# Antibody substitutions against a Pseudomonas citronellolis DUF2247 protein

The target is a DUF2247 family protein from Pseudomonas citronellolis, or possibly one domain of it.

Target sequence: MVLDGGFCFSEAPWLGWGDIAYGLEHGFLSPVGVVEYAVEGLSAESPVEEYELACMTGDDASDVRECVGRLAASSAQDIEEAKKSWIFLIFLWVFNNKNKYRDPLGVLRSCMRILIIQSLLLL

Starting antibody Fv, numbered sequentially along each chain: VH: QVQLQESGAEVMKPGASVKISCKATGYPIIDKNMEWMKQRPGGGLEYIGEILPKKSLIYYNEKFKGKATFTADTSSNTAYMQLSSLTSEDSAVYYCARWSKKDGYWGQGTTLTVSS VL: DIELTQSPATLSVTPGDSVSLSCRASQSADIHLHWYQQKSHEPPRLLIKYVSTLQSGIPSRFSGSGSGTDFTLSINSVETEDFGMYFCGQRVRIEITFGGGTKLEIK

The predicted pose of the binder on its target:
Amino acid sequence: MVLDGGFCFSEAPWLGWGDIAYGLEHGFLSPVGVVEYAVEGLSAESPVEEYELACMTGDDASDVRECVGRLAASSAQDIEEAKKSWIFLIFLWVFNNKNKYRDPLGVLRSCMRILIIQSLLLL
Amino acid sequence: QVQLQESGAEVMKPGASVKISCKATGYPIIDKNMEWMKQRPGGGLEYIGEILPKKSLIYYNEKFKGKATFTADTSSNTAYMQLSSLTSEDSAVYYCARWSKKDGYWGQGTTLTVSS
Amino acid sequence: DIELTQSPATLSVTPGDSVSLSCRASQSADIHLHWYQQKSHEPPRLLIKYVSTLQSGIPSRFSGSGSGTDFTLSINSVETEDFGMYFCGQRVRIEITFGGGTKLEIK
Repeated sequence: MVLDGGFCFSEAPWLGWGDIAYGLEHGFLSPVGVVEYAVEGLSAESPVEEYELACMTGDDASDVRECVGRLAASSAQDIEEAKKSWIFLIFLWVFNNKNKYRDPLGVLRSCMRILIIQSLLLL
Repeated sequence: QVQLQESGAEVMKPGASVKISCKATGYPIIDKNMEWMKQRPGGGLEYIGEILPKKSLIYYNEKFKGKATFTADTSSNTAYMQLSSLTSEDSAVYYCARWSKKDGYWGQGTTLTVSS
Repeated sequence: DIELTQSPATLSVTPGDSVSLSCRASQSADIHLHWYQQKSHEPPRLLIKYVSTLQSGIPSRFSGSGSGTDFTLSINSVETEDFGMYFCGQRVRIEITFGGGTKLEIK
């Protein structure tokens, strides 16, 4: 399930670029969604990578991944904290959009299966 | 092919305003930022600022706040820079540019001469 | 703002010579240092991005090196088409700043 970047920006102000990289890697956020997230967060204090990212399109998927990778490299990645953030965002998204799903609990189950399988493979 | 075509050279009097255009071909300008640069005689390059039409986000270098104004017309795929209250210090070549990790495209430049 | 200082202001060389152009930053530019070539009556052209990455279509006689605050553009065996102005530029944040340029001219 793919979430909107603007939703992620507004509902999860604690997200770092490591968290965004995690969501992009696992399909919770598309390259277009990452660009939307970057656009929402731009300021005069933003590093140049965020401006470059905000200027990309969804057709630049490999460039988006590379740019996010560099943004994420400046901070320690905590996979378990990233999973918690995406669990929260996915739950909130499905809750806010339950009218758009034939089976909202089924969608949640599918997303949680991705997160659980990833944890078991790491163990 | 990406190309940036600027408007022609301008000769202006002090106190006037001028509007320089930059027409893009090969991509929609709404998708990418457009940067503006100044180059005075003697070769020095200065960043004026940029516009990101997708968000209507405009950034001006502090030196050029109040001097430069950026707009974009996505239907004609053209960016504009207006320079106000012209002085002889505004005499320069002005470039529009699009920089990215893959490429760096520059317009051909617009020569502005401000003289009494 | 990060100020860039280029040296020398002018290099006079014979085709076939190898040269190095210096760019120094007032504070770290990290990897966000780029090199441009500008020939007479033309816009600048990107030569090297991110310190050392050669732009597509640029001859391999051009190379870049350095880190932090001290950067170098090298041209091995200068050709007649290489004469012109060379600028370094940085963009660590939204602001772009350029060096004053080095003029490469025929001796």

Nothing here was tested in a laboratory: all structures and effects on binding are a model's predictions.

## 1. Heavy-chain Ser56Gly + Lys101Phe

The starting antibody is the first reference. Its heavy-chain Ser56 has no stable target contact, while Lys101 lies near the target's Arg70, another positive charge.

The candidate is predicted to stabilize the complex and becomes the reference. Neither new residue makes a steady contact, but heavy-chain Trp99 now reaches target Tyr51 and Cys55. Relief of charge repulsion is a plausible cause, although the two substitutions cannot be separated.

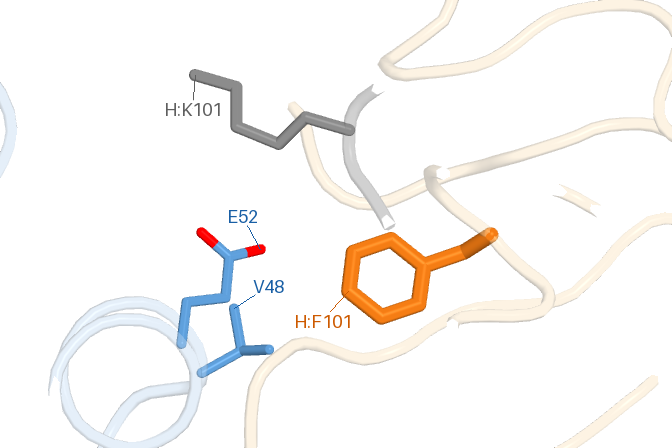
Heavy-chain Lys101Phe near target Val48 and Glu52, with the old binder laid onto the new pose, the old side chain gray, the new one orange and target residues blue. These views use one predicted model apiece and draw its polar contacts as dashes; the discussion ignores those that don't recur across predictions.

## 2. Light-chain Arg91Phe

Light-chain Arg91, in CDR-L3, rests against target Val48.

The substitution is expected to hurt and is dropped. The model cannot place this candidate with confidence, so its contacts are unknown. Perhaps a rigid ring fits poorly where a flexible, charged side chain lay.

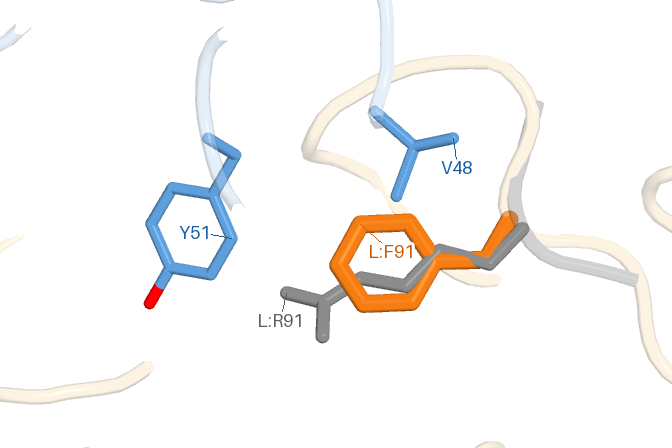
Light-chain Arg91Phe beside target Val48 and Tyr51.

## 3. Heavy-chain Pro28Thr

Heavy-chain Pro28 sits in CDR-H1 without a lasting target contact.

The score is essentially unchanged, and the reference stays. Threonine makes no contact either, which probably explains the indifference.

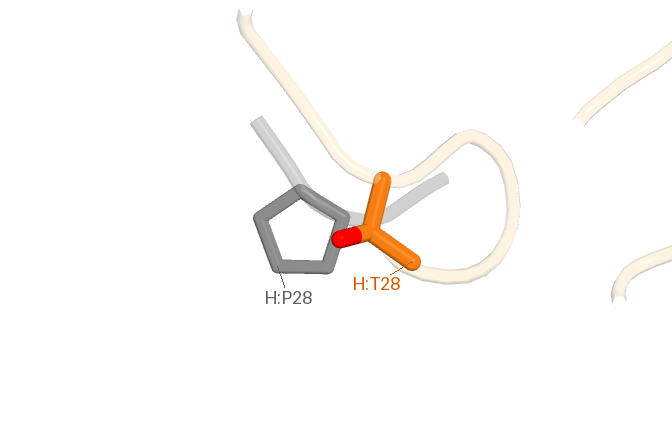
Heavy-chain Pro28Thr, with no target residue close enough to draw.

## 4. Heavy-chain Lys55Ile + Leu57Met + light-chain Arg91Ser + Ile94Tyr

Heavy-chain Lys55 and Leu57 lie against target Val39 and Leu42, respectively. Light-chain Arg91 touches target Val48, and Ile94 touches target Ala44 and Tyr51.

The modelled interface deteriorates sharply, and the candidate is discarded. No reliable pose emerges. Reshaping nonpolar contacts on both chains may be too disruptive, but no single substitution can be blamed.

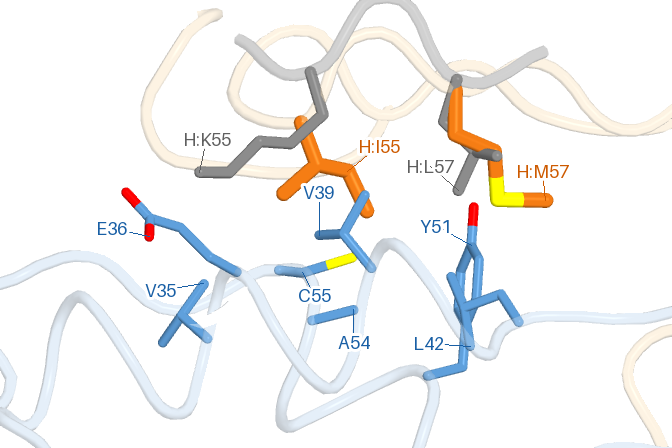
Heavy-chain Lys55Ile + Leu57Met laid onto the earlier pose, near target Val39, Leu42 and Tyr51.

## 5. Heavy-chain Leu52Val + Trp99Ile + Lys102Asn + light-chain His32Asn

Heavy-chain Leu52 meets target Cys55, Trp99 covers target Tyr51, Glu52 and Cys55, and Lys102 grazes target Glu52. Light-chain His32 touches target Val48 and hydrogen-bonds to target Glu49.

This candidate is far inferior by the score and is set aside. Its placement is uncertain. All the new side chains are smaller, so they may leave this target helix poorly covered.

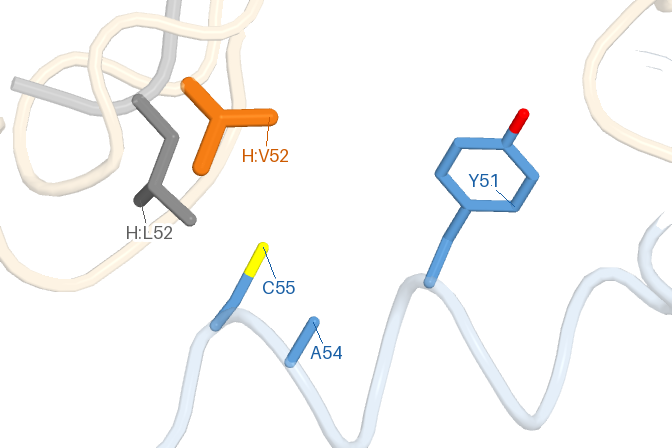
Heavy-chain Leu52Val beside target Tyr51, Ala54 and Cys55.

## 6. Heavy-chain Asp31Gln + Trp99Arg + Phe101Arg + light-chain His32Tyr

Heavy-chain Asp31 brushes target Cys55 and Thr57, Trp99 spans target Tyr51, Glu52 and Cys55, and Phe101 has no steady partner. Light-chain His32 contacts target Val48 and Glu49.

The set is predicted to destabilize the complex and is not kept. Without a trustworthy pose, explanations are tentative: the tryptophan's broad ring is gone, and positive charge returns to a position that earlier lay near target Arg70.

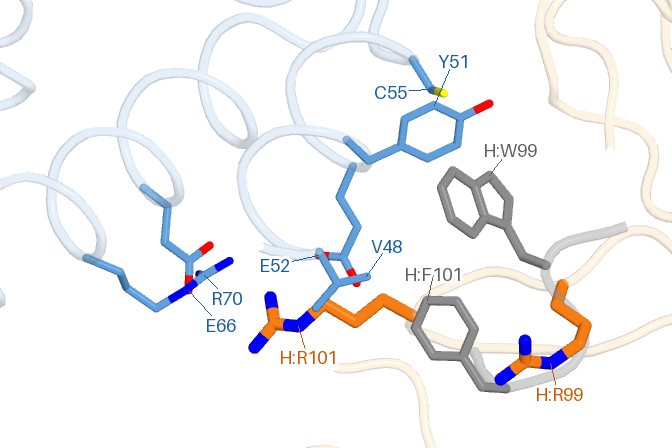
Heavy-chain Trp99Arg + Phe101Arg laid onto the earlier pose, near target Tyr51, Glu52, Cys55 and Arg70.

## 7. Heavy-chain Asp31Trp + Leu57Val + Tyr59Glu + light-chain Arg93Tyr

Heavy-chain Asp31 lightly touches target Cys55 and Thr57. Heavy-chain Leu57 and Tyr59 and light-chain Arg93 line a target loop, at Leu42, Ala44 and Glu45–Ser46, respectively.

Together these substitutions are expected to hurt, so the reference holds. The pose is again unresolved. Adding a negative charge and removing a positive one near a loop carrying target Glu45 could contribute.

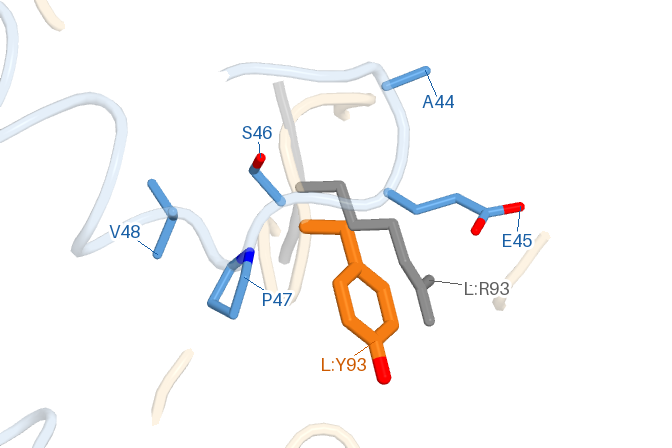
Light-chain Arg93Tyr beside the target stretch from Ala44 to Val48.

## 8. Heavy-chain Gly104Asp

Heavy-chain Gly104, in CDR-H3, has no persistent target contact.

The predicted effect is neutral, and glycine is retained. Aspartate also stays clear of the target. Elsewhere, heavy-chain Lys32 gains a salt bridge to target Asp60 and a hydrogen bond to the target Cys55 backbone, while heavy-chain Trp99 loses target Tyr51 and Cys55. Such gains and losses may cancel.

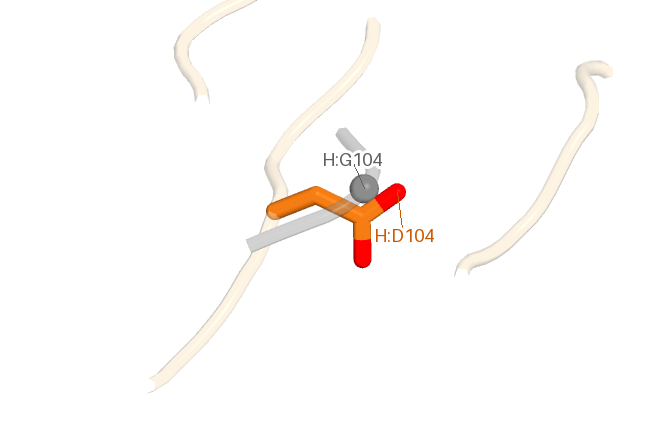
Heavy-chain Gly104Asp, with no target residue near enough to show.

## 9. Heavy-chain Glu50Asp

Heavy-chain Glu50, in CDR-H2, does not steadily engage the target.

The modelled interface improves, making this candidate the reference. Asp50 touches target Tyr51 and hydrogen-bonds to it, though light-chain Ile94 loses target Ala44. Aspartate keeps the charge but is one carbon shorter, which seems to suit the space beside the tyrosine.

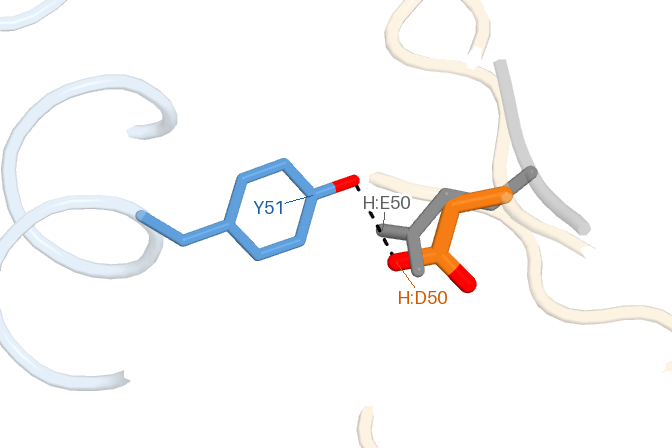
Heavy-chain Glu50Asp beside target Tyr51.

## 10. Heavy-chain Lys55Met

Heavy-chain Lys55 leans on target Val39.

Methionine is superior by the score and is carried forward. It touches target Val39, Ala54 and Cys55, a nonpolar patch that plausibly suits a flexible, uncharged side chain. Heavy-chain Leu52 gains target Tyr51, and heavy-chain Lys54 hydrogen-bonds to the target Ala54 backbone. Heavy-chain Asp50 loses its contacts with target Tyr51, so a good score does not require them.

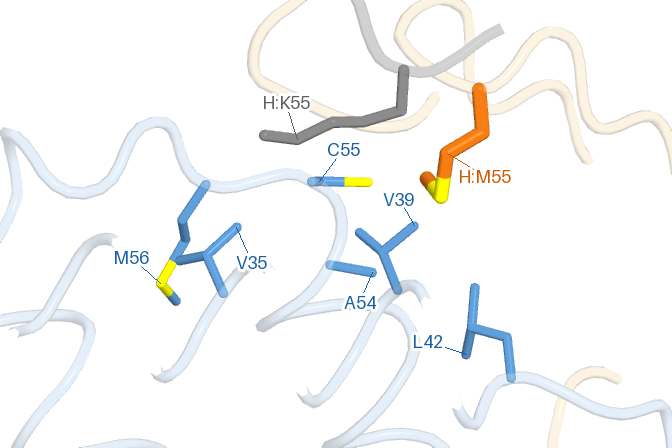
Heavy-chain Lys55Met among target Val39, Leu42, Ala54 and Cys55.

## 11. Heavy-chain Pro28Thr + light-chain Val92Asp

Heavy-chain Pro28 remains out of contact. Light-chain Val92 forms a hydrogen bond from its backbone to that of target Val48.

The pair is predicted to destabilize the complex severely and is not adopted. No dependable pose is found. Since Pro28Thr was neutral earlier, suspicion falls on the aspartate, but the contacts offer no explanation.

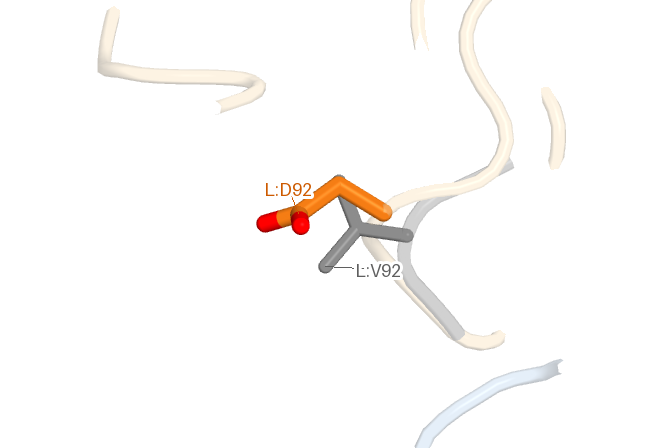
Light-chain Val92Asp laid onto the earlier pose, with no target residue close enough to draw.

## 12. Heavy-chain Pro28Thr + Pro53Leu + Met55Lys + light-chain Val92Asp

The previous pair returns with two more substitutions. Heavy-chain Pro28 and Pro53 lack steady contacts, Met55 touches target Val39, Ala54 and Cys55, and light-chain Val92 bonds to the target Val48 backbone.

This combination is expected to help and becomes the reference. Heavy-chain Lys55 hydrogen-bonds to the backbone of target Val39 and Glu40 and lies against target Val39 and Leu42. Light-chain Asp92 preserves the backbone bond, and heavy-chain Lys32 pairs with target Asp60.

Heavy-chain Thr28 and Leu53 make no steady contact, though replacing proline may let CDR-H2 settle differently. No substitution earns individual credit, but the contrast with candidates 10 and 11 suggests that a residue's value depends on the surrounding sequence.

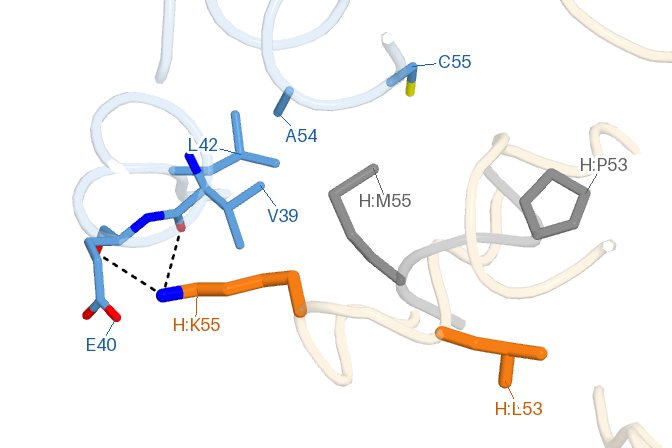
Heavy-chain Met55Lys + Pro53Leu near target Val39, Glu40, Leu42 and Cys55.

## 13. Heavy-chain Ile51Tyr + light-chain Arg93His

Heavy-chain Ile51 just reaches target Tyr51. Light-chain Arg93 lies along target Glu45 and hydrogen-bonds to its backbone.

The candidate is inferior by the score and goes no further. The new heavy-chain tyrosine finds no steady partner, and light-chain His93 touches target Pro47 instead of Glu45. Histidine may lack arginine's reach, although either substitution could be responsible.

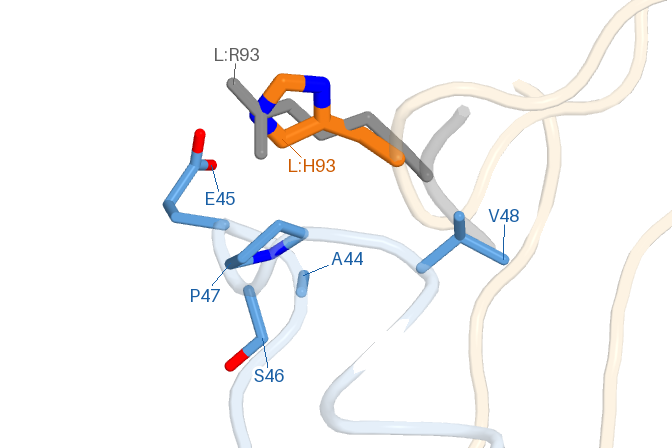
Light-chain Arg93His beside target Glu45, Ser46 and Pro47.

## 14. Heavy-chain Lys55Asn + light-chain Ile94Thr

Heavy-chain Lys55 engages target Val39, Glu40 and Leu42, while light-chain Ile94 touches target Ala44 and Tyr51.

The modelled interface deteriorates greatly, leaving the reference in place. Heavy-chain Asn55 keeps only target Val39, and light-chain Thr94 only target Ala44. Heavy-chain Asp50 and Leu52 also stop resting against target Tyr51. The smaller, polar replacements probably give up packing that new polar contacts elsewhere cannot repay.

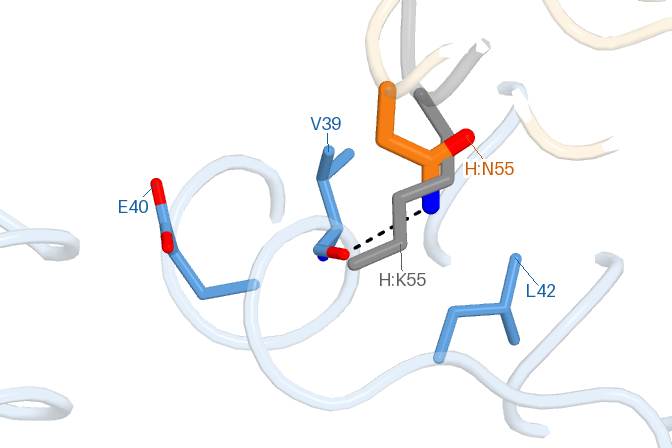
Heavy-chain Lys55Asn near target Val39, Glu40 and Leu42.

## 15. Heavy-chain Asn33Thr + Lys54Arg + Phe101His + light-chain Arg91Gln

Heavy-chain Asn33 touches target Cys55, and Lys54 contacts target Val39 and the backbone of target Ala54 and Met56. Heavy-chain Phe101 now meets target Val48, while light-chain Arg91 meets target Val48 and Tyr51.

These substitutions are expected to hurt and are dropped. In the heavy chain, Arg54 reproduces lysine's contacts, Thr33 shifts to target Tyr51, and His101 trades target Val48 for a hydrogen bond to target Glu52. Light-chain Gln91 keeps only target Val48. The loss of the bonds from heavy-chain Lys32 to target Asp60 and heavy-chain Asp50 to target Tyr51 may contribute.

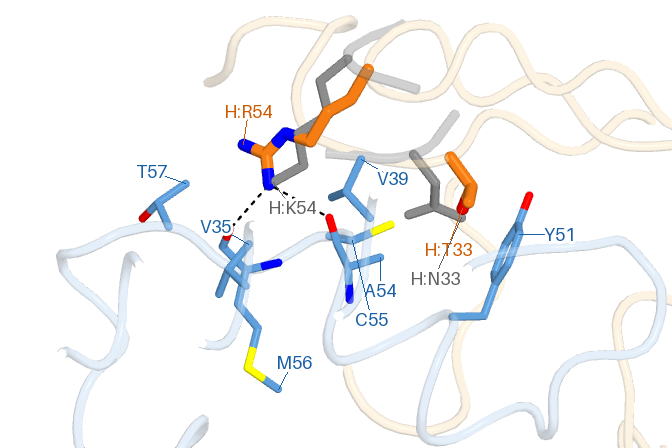
Heavy-chain Lys54Arg + Asn33Thr near target Val39, Tyr51, Ala54, Cys55 and Met56.

## 16. Heavy-chain Asp50Trp

Heavy-chain Asp50 again touches and hydrogen-bonds to target Tyr51.

Tryptophan is predicted to destabilize the complex strongly, so aspartate stays. The ring reaches target Leu42 and Tyr51, but heavy-chain Leu52 loses target Tyr51, and heavy-chain Lys55 loses target Leu42 and its bond to target Val39. The bulk probably displaces its neighbors, consistent with aspartate also outscoring the longer glutamate.

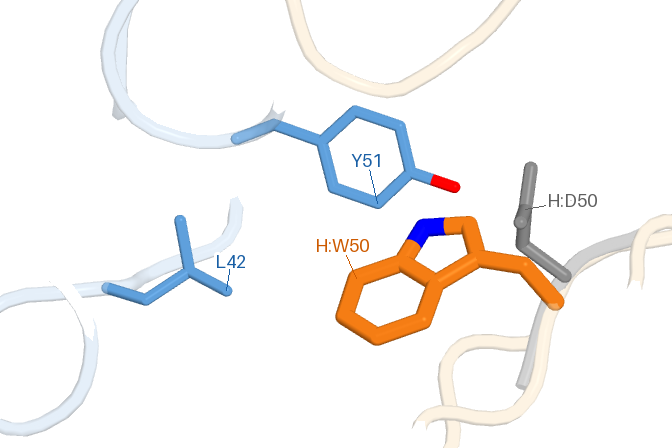
Heavy-chain Asp50Trp beside target Leu42 and Tyr51.

## 17. Light-chain His32Asn

Light-chain His32 sits against target Val48 and hydrogen-bonds to target Glu49.

The score hardly moves, and the reference is unchanged. Asparagine only skims both residues, so histidine's contacts appear dispensable here. This hints that the heavy-chain substitutions drove the decline in candidate 5, though the background differed.

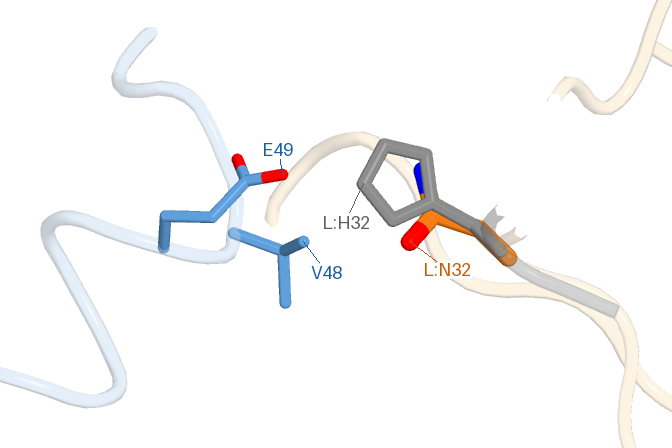
Light-chain His32Asn beside target Val48 and Glu49.

## What this target wants from a binder

Candidate 12 is the overall best, far superior to the start by the score and with a confidently modelled interface. It carries heavy-chain Pro28Thr + Glu50Asp + Pro53Leu + Ser56Gly + Lys101Phe and light-chain Val92Asp.

Final sequence: VH: QVQLQESGAEVMKPGASVKISCKATGYTIIDKNMEWMKQRPGGGLEYIGDILLKKGLIYYNEKFKGKATFTADTSSNTAYMQLSSLTSEDSAVYYCARWSFKDGYWGQGTTLTVSS VL: DIELTQSPATLSVTPGDSVSLSCRASQSADIHLHWYQQKSHEPPRLLIKYVSTLQSGIPSRFSGSGSGTDFTLSINSVETEDFGMYFCGQRDRIEITFGGGTKLEIK

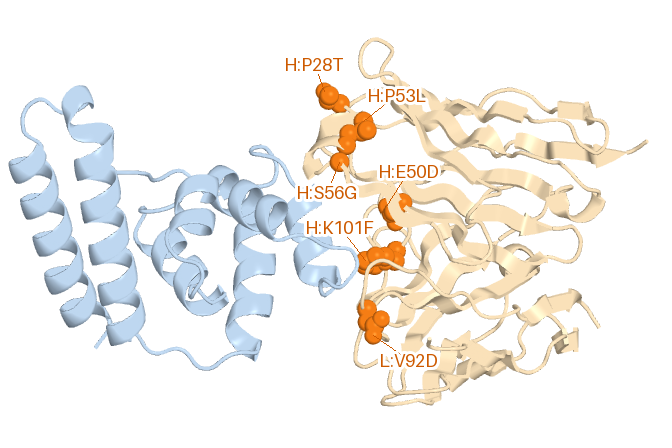
The final complex, with the target pale blue, the binder pale orange and side chains that differ from the start as orange spheres.

The predictions favor close packing over target Val48, Tyr51 and Cys55, supplied by heavy-chain Trp99, Leu52 and Phe101 and light-chain Arg91 and Ile94. Beside target Tyr51, they favor a short aspartate at heavy-chain position 50. Near target Val39, heavy-chain position 55 seems to need a long, flexible side chain, methionine or lysine depending on context.

Polar contacts frame this core in the model. Heavy-chain Lys32 and Lys102 pair with target Asp60 and Glu52, while heavy-chain Lys54 and Lys55 and light-chain Arg93 hydrogen-bond to the target backbone. Light-chain position 92 bonds to target Val48 through its own backbone, yet its aspartate scores well only in the final combination.

The clearest things to avoid are tryptophan at heavy-chain position 50 and phenylalanine at light-chain position 91. Less certainly, because the evidence comes from combined substitutions, the predictions disfavor positive charge at heavy-chain position 101 and smaller side chains at the main packing positions.